The binder covers a mostly helical surface of a DUF465 domain-containing protein from Alteromonadales, where leucine and valine side chains lie among lysines, glutamates and other polar residues. All structures and changes in binding described here come from computational prediction, not from laboratory measurement.

Target sequence: MTIEKHDLLHEFPDHHHTIRHLKMHDNHFAKLFNQYNELDQEVRHIEEGITAKSDEYLETCKKVRVKLKDELFGMIKQTEATL

Starting nanobody (VHH) sequence: QVQLVQSGGGLVQAGGSLRLSCAASVRISSIDTIGWYRQAPGKQRELVADILLDVFPTYADSGKGRFTISRDNAKNTVYLQMNRLKPEDTAVYYCHADFFDGSGGDAWGQGTQVTVSS

The two are predicted to dock like this:
Amino acid sequence: MTIEKHDLLHEFPDHHHTIRHLKMHDNHFAKLFNQYNELDQEVRHIEEGITAKSDEYLETCKKVRVKLKDELFGMIKQTEATL
Amino acid sequence: QVQLVQSGGGLVQAGGSLRLSCAASVRISSIDTIGWYRQAPGKQRELVADILLDVFPTYADSGKGRFTISRDNAKNTVYLQMNRLKPEDTAVYYCHADFFDGSGGDAWGQGTQVTVSS
Repeated sequence: MTIEKHDLLHEFPDHHHTIRHLKMHDNHFAKLFNQYNELDQEVRHIEEGITAKSDEYLETCKKVRVKLKDELFGMIKQTEATL
Repeated sequence: QVQLVQSGGGLVQAGGSLRLSCAASVRISSIDTIGWYRQAPGKQRELVADILLDVFPTYADSGKGRFTISRDNAKNTVYLQMNRLKPEDTAVYYCHADFFDGSGGDAWGQGTQVTVSS
């Protein structure tokens, strides 16, 4: 069974230049970007059966992943609007 | 403005344990990220651990498997349990709270010295 990756580059294919810029120049964005990738890996490991966690924990992690993705996208859009 | 008051820290022998505490002026559940950074002399401040959206803990590789971040929401306090301490863990440890929007909620505690000997 293949578990789909939700890393930010795959989630935002039209924004790669902005993402690279923010990662290089905004430590806050870079930290949150890395935390998103760690959270996505945690969700995938639970769904693949590598890490044993409750269904409640998994669902909560998915909610946090969505919220963090939305916040990162907001930063991307704000940066693009100021160019 | 979030205020953070730290306690704990001190001198411990290698292999020992310490628990750091950080009390916040607001509910922990209202803070987007809260956790711990450290700064050794001559080095840049680096992330140690934090709790993302009151749910997901993240850890730097240097402390992974040895350090545990936790919180007590009734006391508005976050903790860093540090086990199997090494001399390389010697640093000033800072509690940090942040909000995603970057507005004036970014706050740092006063700093706590941790010294791991021999």

Residues are numbered sequentially along each chain, not by an antibody scheme. At the start, the binder's CDR2 loop lays Leu52, Leu53 and Val55 around target Val64, and sets Phe56 against target Glu38, Leu39 and Glu42. In CDR3, Phe100 rests on target Leu32, Leu68 and Glu71. Polar contacts reach target His28, Lys31 and Gln35.

The first mutant combines F56W and F100L and is predicted to diminish binding relative to the starting design. It enlarges the CDR2 ring that lies on target Leu39 and its neighbouring glutamates, and removes the CDR3 ring from target Leu32 and Leu68. The mutant cannot be placed reliably on the target. Either change could spoil the fit, and neither is kept.

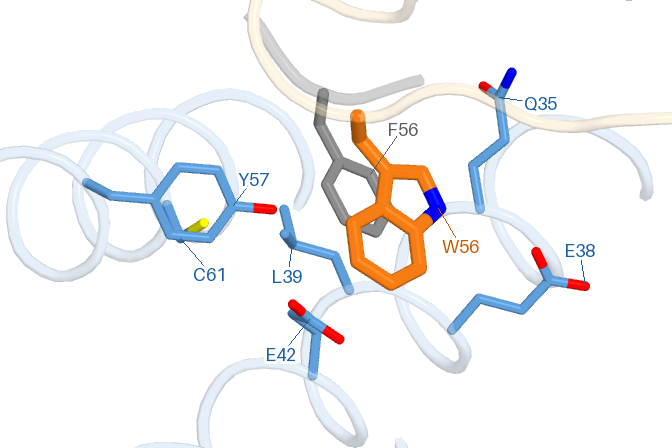
F56W beside target Gln35, Glu38, Leu39, Glu42 and Tyr57, with the old side chain in gray, the new one in orange and target residues in blue. In every panel, a dashed line is a polar contact in that particular model; the discussion ignores those that don't recur across predictions.

The CDR2 substitution L53Y comes out ahead in the prediction. Leucine lies against target Val64 and Lys67, whereas tyrosine keeps the Val64 contact and hydrogen-bonds to Lys67. Binder Val55 gains contact with target Tyr57 and Cys61, and the Phe56 backbone bonds to that tyrosine. Binder Thr33 and Asp50 lose their links to target Lys31, and Asp50 its bond to Gln35. Closer seating of the loop may outweigh these losses, and this becomes the best design so far.

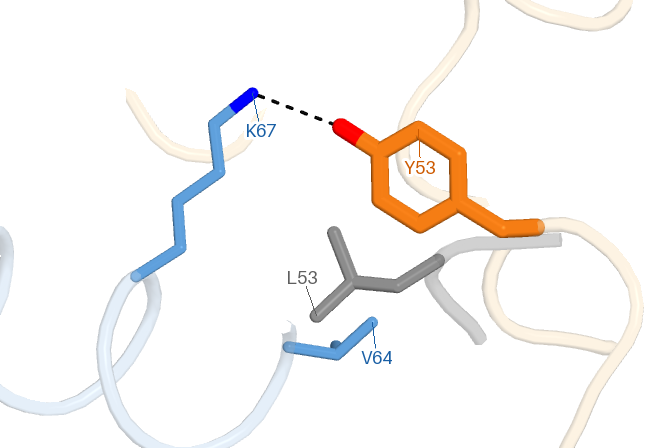
L53Y with target Val64 and Lys67, the old binder laid onto the new pose.

G102R, in CDR3, leaves predicted binding about the same. Glycine only grazes target His28, while arginine lies along it and forms a hydrogen bond. The added contact brings no clear benefit, perhaps because ordering a long, flexible side chain has a cost. The best design so far is unchanged.

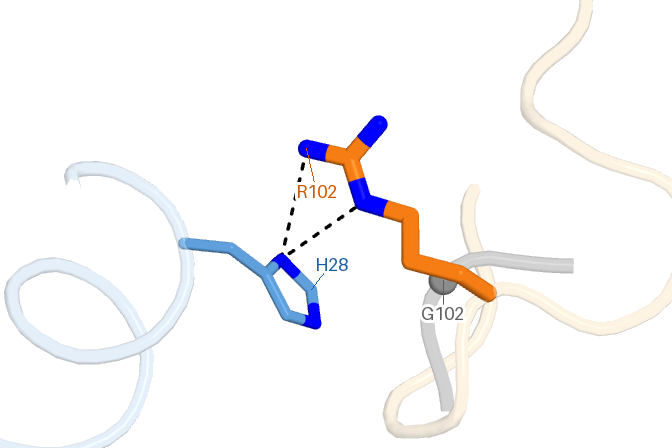
G102R next to target His28.

Together, D50N, D98L and G102R are predicted to boost binding. In CDR2, position 50 stays in marginal contact with target Gln35. In CDR3, Asp98, by now salt-bridged to target Lys31, gives way to a leucine that brushes target His28, Leu32 and Gln35. Arg102 lies against target His28 and this time forms a salt bridge with Asp26. Since G102R alone is neutral, removing one or both acids probably matters, possibly by freeing the arginine to pair with the target. All three substitutions are carried forward.

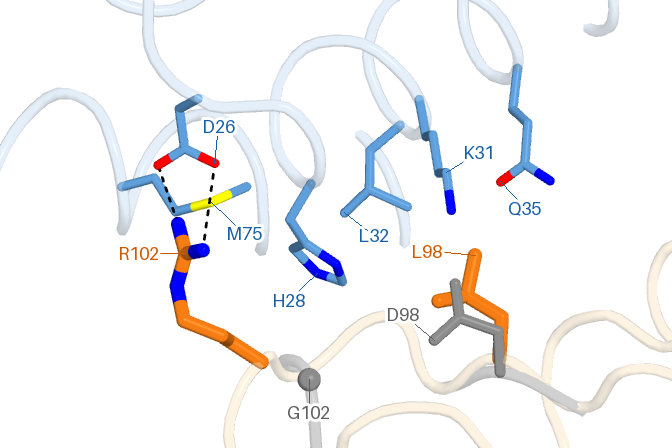
G102R and D98L among target Asp26, His28, Lys31, Leu32, Gln35 and Met75.

With D54G in CDR2, the mutant falls far behind in the prediction. Asp54 has only a glancing contact with target Tyr57, yet the glycine version has no dependable binding position. The contacts do not explain the loss, although glycine may loosen the turn that presents binder Val55 and Phe56. Asp54 stays.

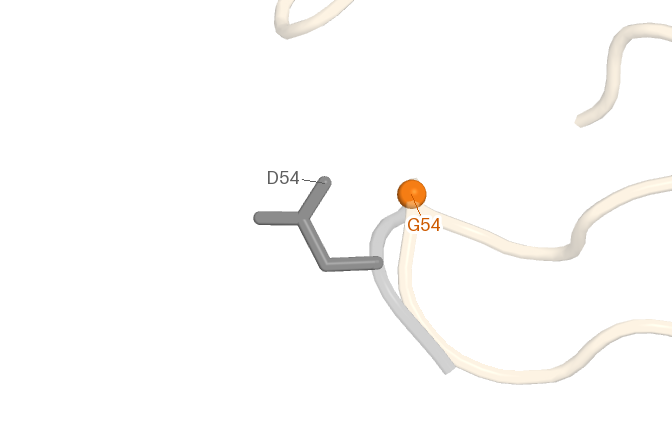
D54G on the binder, with no target residue near enough to be drawn.

Pairing Y53G in CDR2 with S103R in CDR3 puts the mutant ahead in the prediction. Tyr53 rests on target Val64, while glycine only skims Thr60 and Val64; position 103 has no consistent target contact before or after. Binder Thr33 and Leu52 now settle against target Gln35, and binder Thr58 against Glu38. In exchange, Leu52 leaves target Val64, Val55 leaves target Cys61, and the Phe56 backbone loses its bond to target Tyr57. Removing the ring may let CDR2 reseat, and the added positive charge may suit nearby target acids, but the effects cannot be separated. Both substitutions join the best design so far.

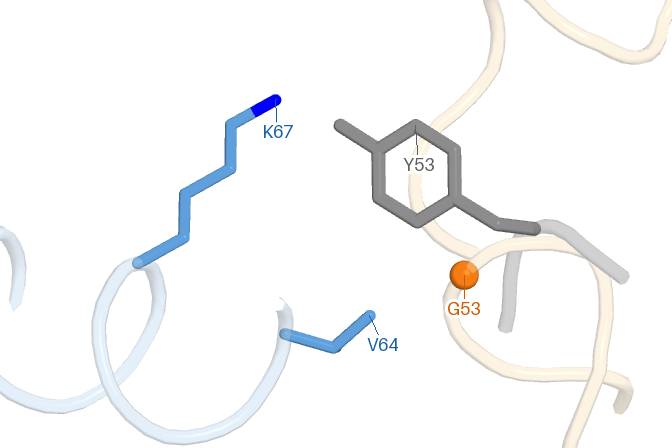
Y53G facing target Val64 and Lys67.

F100W is predicted to diminish binding sharply. In the best design so far, Phe100 nestles among target Leu32, Val64, Lys67, Leu68 and Glu71, with its backbone hydrogen-bonded to His28. Tryptophan retains only that bond and the Glu71 contact. Binder Ser30 and Ile31 pick up contacts around target Lys67, but the salt bridge from binder Asp32 to that lysine is lost, as are CDR2 contacts with target Gln35 and Glu38. The larger ring seems not to fit this site and is not kept.

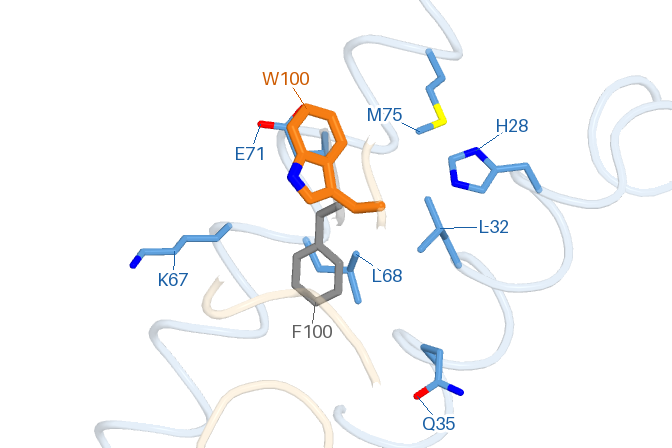
F100W amid target His28, Leu32, Gln35, Lys67, Leu68 and Glu71.

The mutant carrying F56W and L98M comes out far behind in the prediction. Where Phe56 covers target Glu38, Leu39 and Glu42, Trp56 instead meets target Lys53 and Tyr57, bonding to the latter through its backbone. Binder position 98 trades target His28 for Lys31 and Leu32. New contacts by binder Leu52 and Val55 evidently do not compensate. Both mutants containing Trp56 fare worse, which suggests excess bulk, though neither isolates it. Phe56 and Leu98 remain.

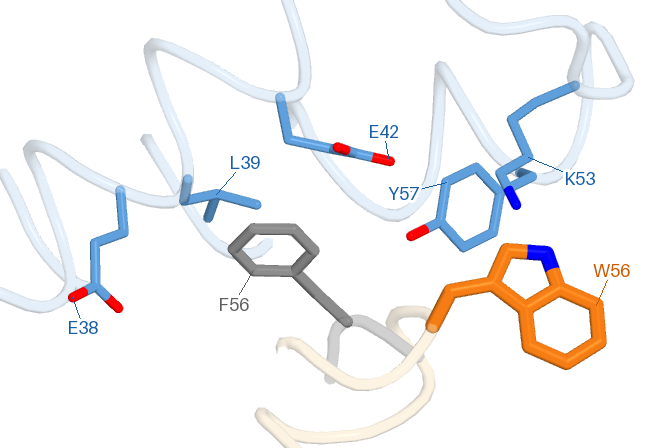
F56W with target Glu38, Leu39, Glu42, Lys53 and Tyr57.

Predicted binding is essentially unchanged by F99Y. Either ring at this CDR3 position makes only slight contact with target His28, so the added hydroxyl appears to find no useful partner. The design retains Phe99.

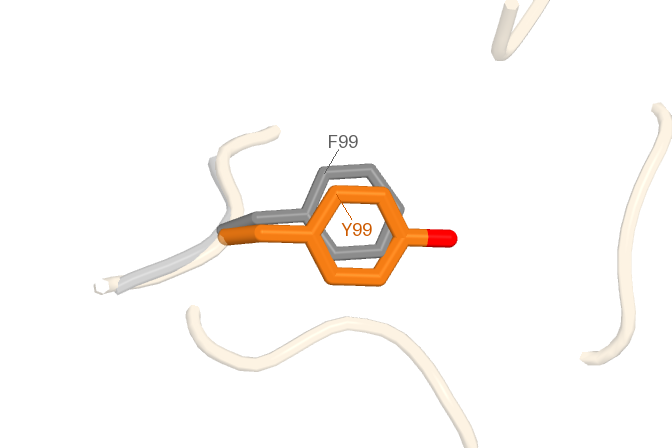
F99Y on the binder, with no target residue close enough to show.

Combining L52K with F100W is predicted to diminish binding greatly. Beforehand, binder Leu52 lies on target Gln35 and Phe100 occupies the patch around target Leu32 and Leu68; afterwards, no reliable complex emerges. F100W is already very damaging alone, so the effect of a charge at position 52 cannot be judged. Both substitutions are dropped.

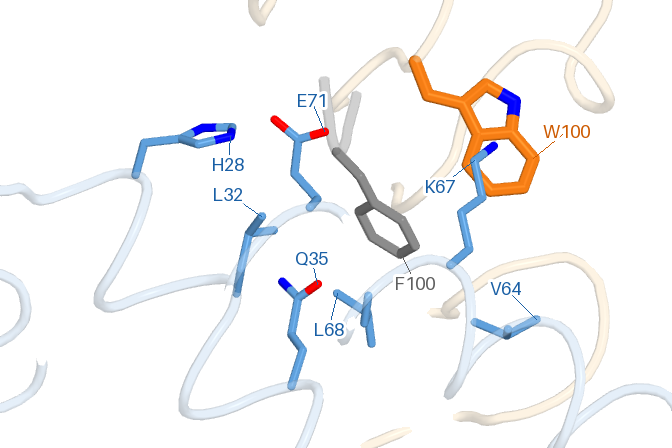
F100W near target His28, Leu32, Val64, Lys67, Leu68 and Glu71, the mutant laid onto the earlier design's pose.

D32N in CDR1 and D101L in CDR3 together leave the mutant far behind in the prediction. Asp32 forms a salt bridge with target Lys67, whereas Asp101 sits near the similarly charged target Glu71. The mutant's placement is too uncertain to show new contacts. Losing the salt bridge may outweigh any relief from repulsion, or Asp101 may help shape CDR3. Both aspartates are retained.

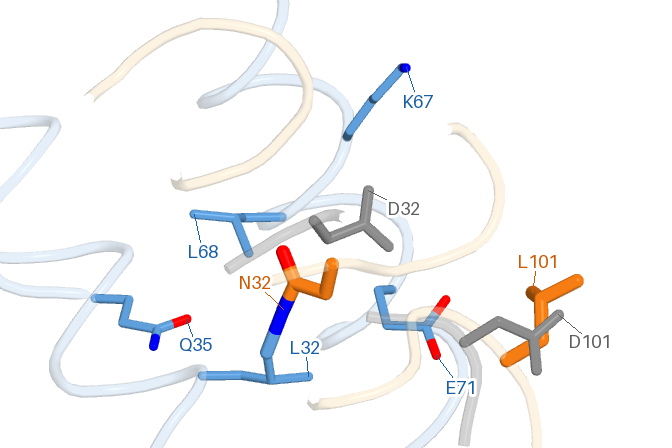
D32N and D101L with target Leu32, Gln35, Lys67, Leu68 and Glu71.

The substitution G53D is predicted to diminish binding severely. Gly53 lies just within reach of target Thr60 and Val64, and aspartate leaves the binder without a well-defined position. Leucine and tyrosine are both accommodated here in earlier designs, so size alone is a weak explanation. A carboxylate beside the nonpolar valine, and next to binder Asp54, is a likelier difficulty. Glycine stays.

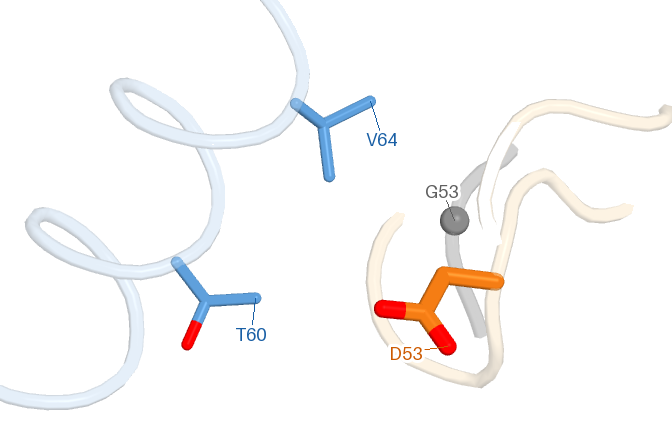
G53D opposite target Thr60 and Val64.

In the prediction, F100H comes out far behind the best design so far. The phenyl ring's broad contact with target Leu32, Val64, Lys67, Leu68 and Glu71 gives way to an uncertain binding arrangement. Histidine is aromatic but smaller and more polar, and probably covers this largely hydrophobic patch poorly. It is not adopted.

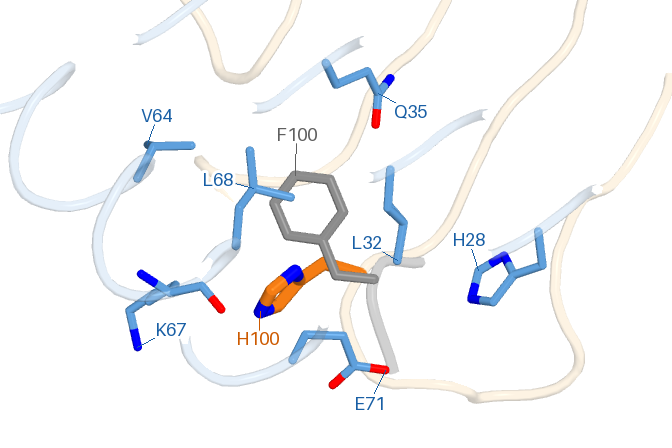
F100H among target His28, Leu32, Val64, Lys67, Leu68 and Glu71.

A mutant bearing D32K, T33P and V55I is predicted to diminish binding by a wide margin. In CDR1, lysine reverses the charge that pairs with target Lys67, and proline removes the hydroxyl of a residue hydrogen-bonded to target Gln35 while constraining the backbone. In CDR2, isoleucine adds bulk where valine meets target Tyr57 and Thr60. No trustworthy complex results, and the loss cannot be assigned to one substitution. None is carried forward.

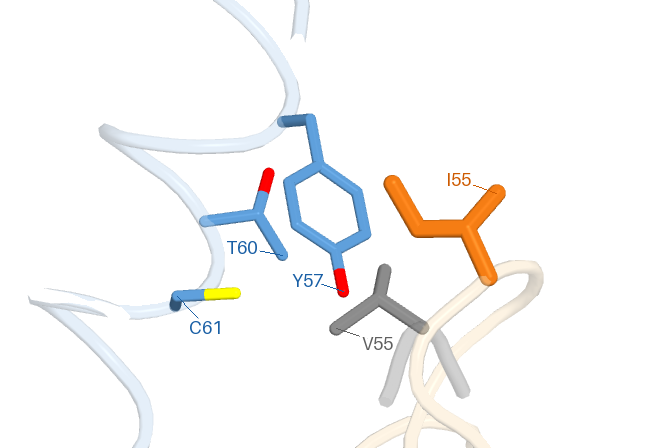
V55I beside target Tyr57, Thr60 and Cys61, the mutant laid onto the earlier design's pose.

F100L on its own lands far behind in the prediction. Leucine preserves the hydrophobic character of Phe100, but the binder no longer takes up a clear position. Spanning target Leu32, Val64 and Leu68 therefore seems to need the reach and flat face of a phenyl ring. This substitution may also have contributed to the first mutant's loss. Phe100 remains.

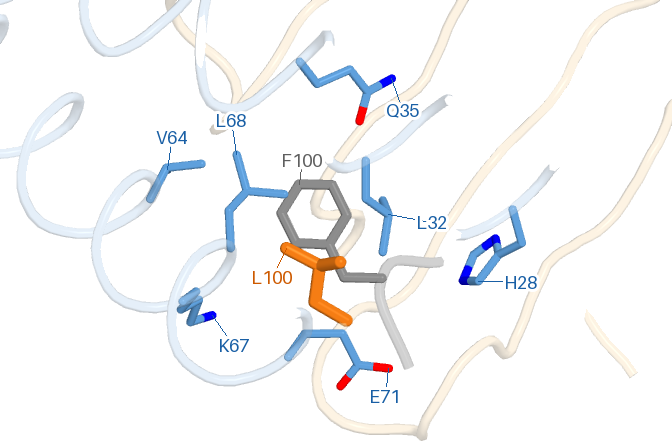
F100L surrounded by target His28, Leu32, Val64, Lys67, Leu68 and Glu71.

L52V, in CDR2, is predicted to boost binding. Both leucine and valine rest against target Gln35, so the contacts do not account for the gain. The shorter, beta-branched side chain may fit more easily or steady the local backbone. The substitution is kept.

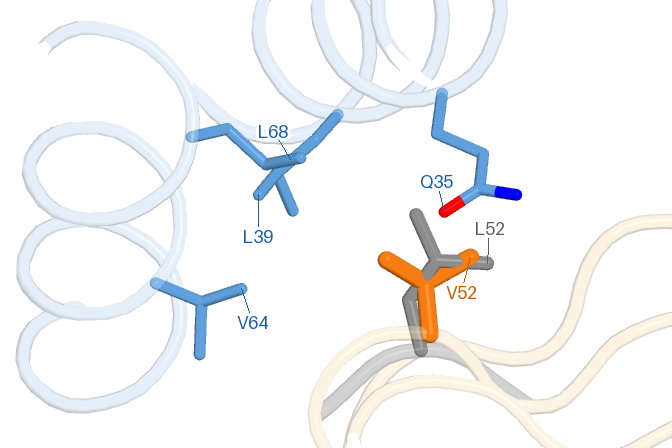
L52V with target Gln35, Leu39, Val64 and Leu68.

The L52V mutant is the best design overall and comes out far ahead of the start in the prediction, with a confidently modelled interface. It differs from the starting nanobody by D50N, L52V, L53G, D98L, G102R and S103R.

Final sequence: QVQLVQSGGGLVQAGGSLRLSCAASVRISSIDTIGWYRQAPGKQRELVANIVGDVFPTYADSGKGRFTISRDNAKNTVYLQMNRLKPEDTAVYYCHALFFDRRGGDAWGQGTQVTVSS

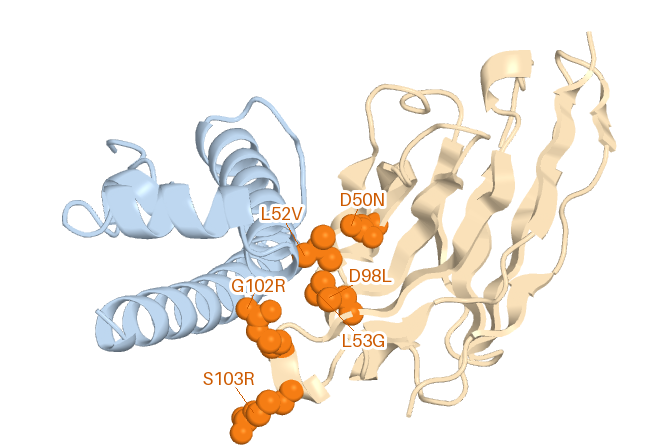
The whole final complex, with the target in pale blue, the binder in pale orange and side chains that differ from the start as orange spheres.

Against this target, the predictions favor a binder built around two phenylalanines. Phe100 covers the patch formed by target Leu32, Val64, Lys67, Leu68 and Glu71, where tryptophan, histidine and leucine each do far worse. Phe56 covers target Glu38, Leu39 and Glu42, although the evidence against tryptophan there comes only from combined substitutions. Compact CDR2 residues complete the fit: Val52 on target Gln35, Val55 on target Tyr57, Thr60 and Cys61, and an uncharged residue at 53, glycine in the best design.

Around this core, the favored design matches the target's charges, pairing binder Asp32 with target Lys67, binder Asp106 with target Lys31, and binder Arg102 with target Asp26. The arginine accompanies a gain only when introduced with neutral residues at 50 and 98. Binder Thr33 hydrogen-bonds to target Gln35, while Leu98, Arg102 and the Phe100 backbone engage target His28. The predictions argue against replacing Phe100, placing aspartate at binder position 53 or putting glycine at 54, and, less directly, against removing the negative charge at 32.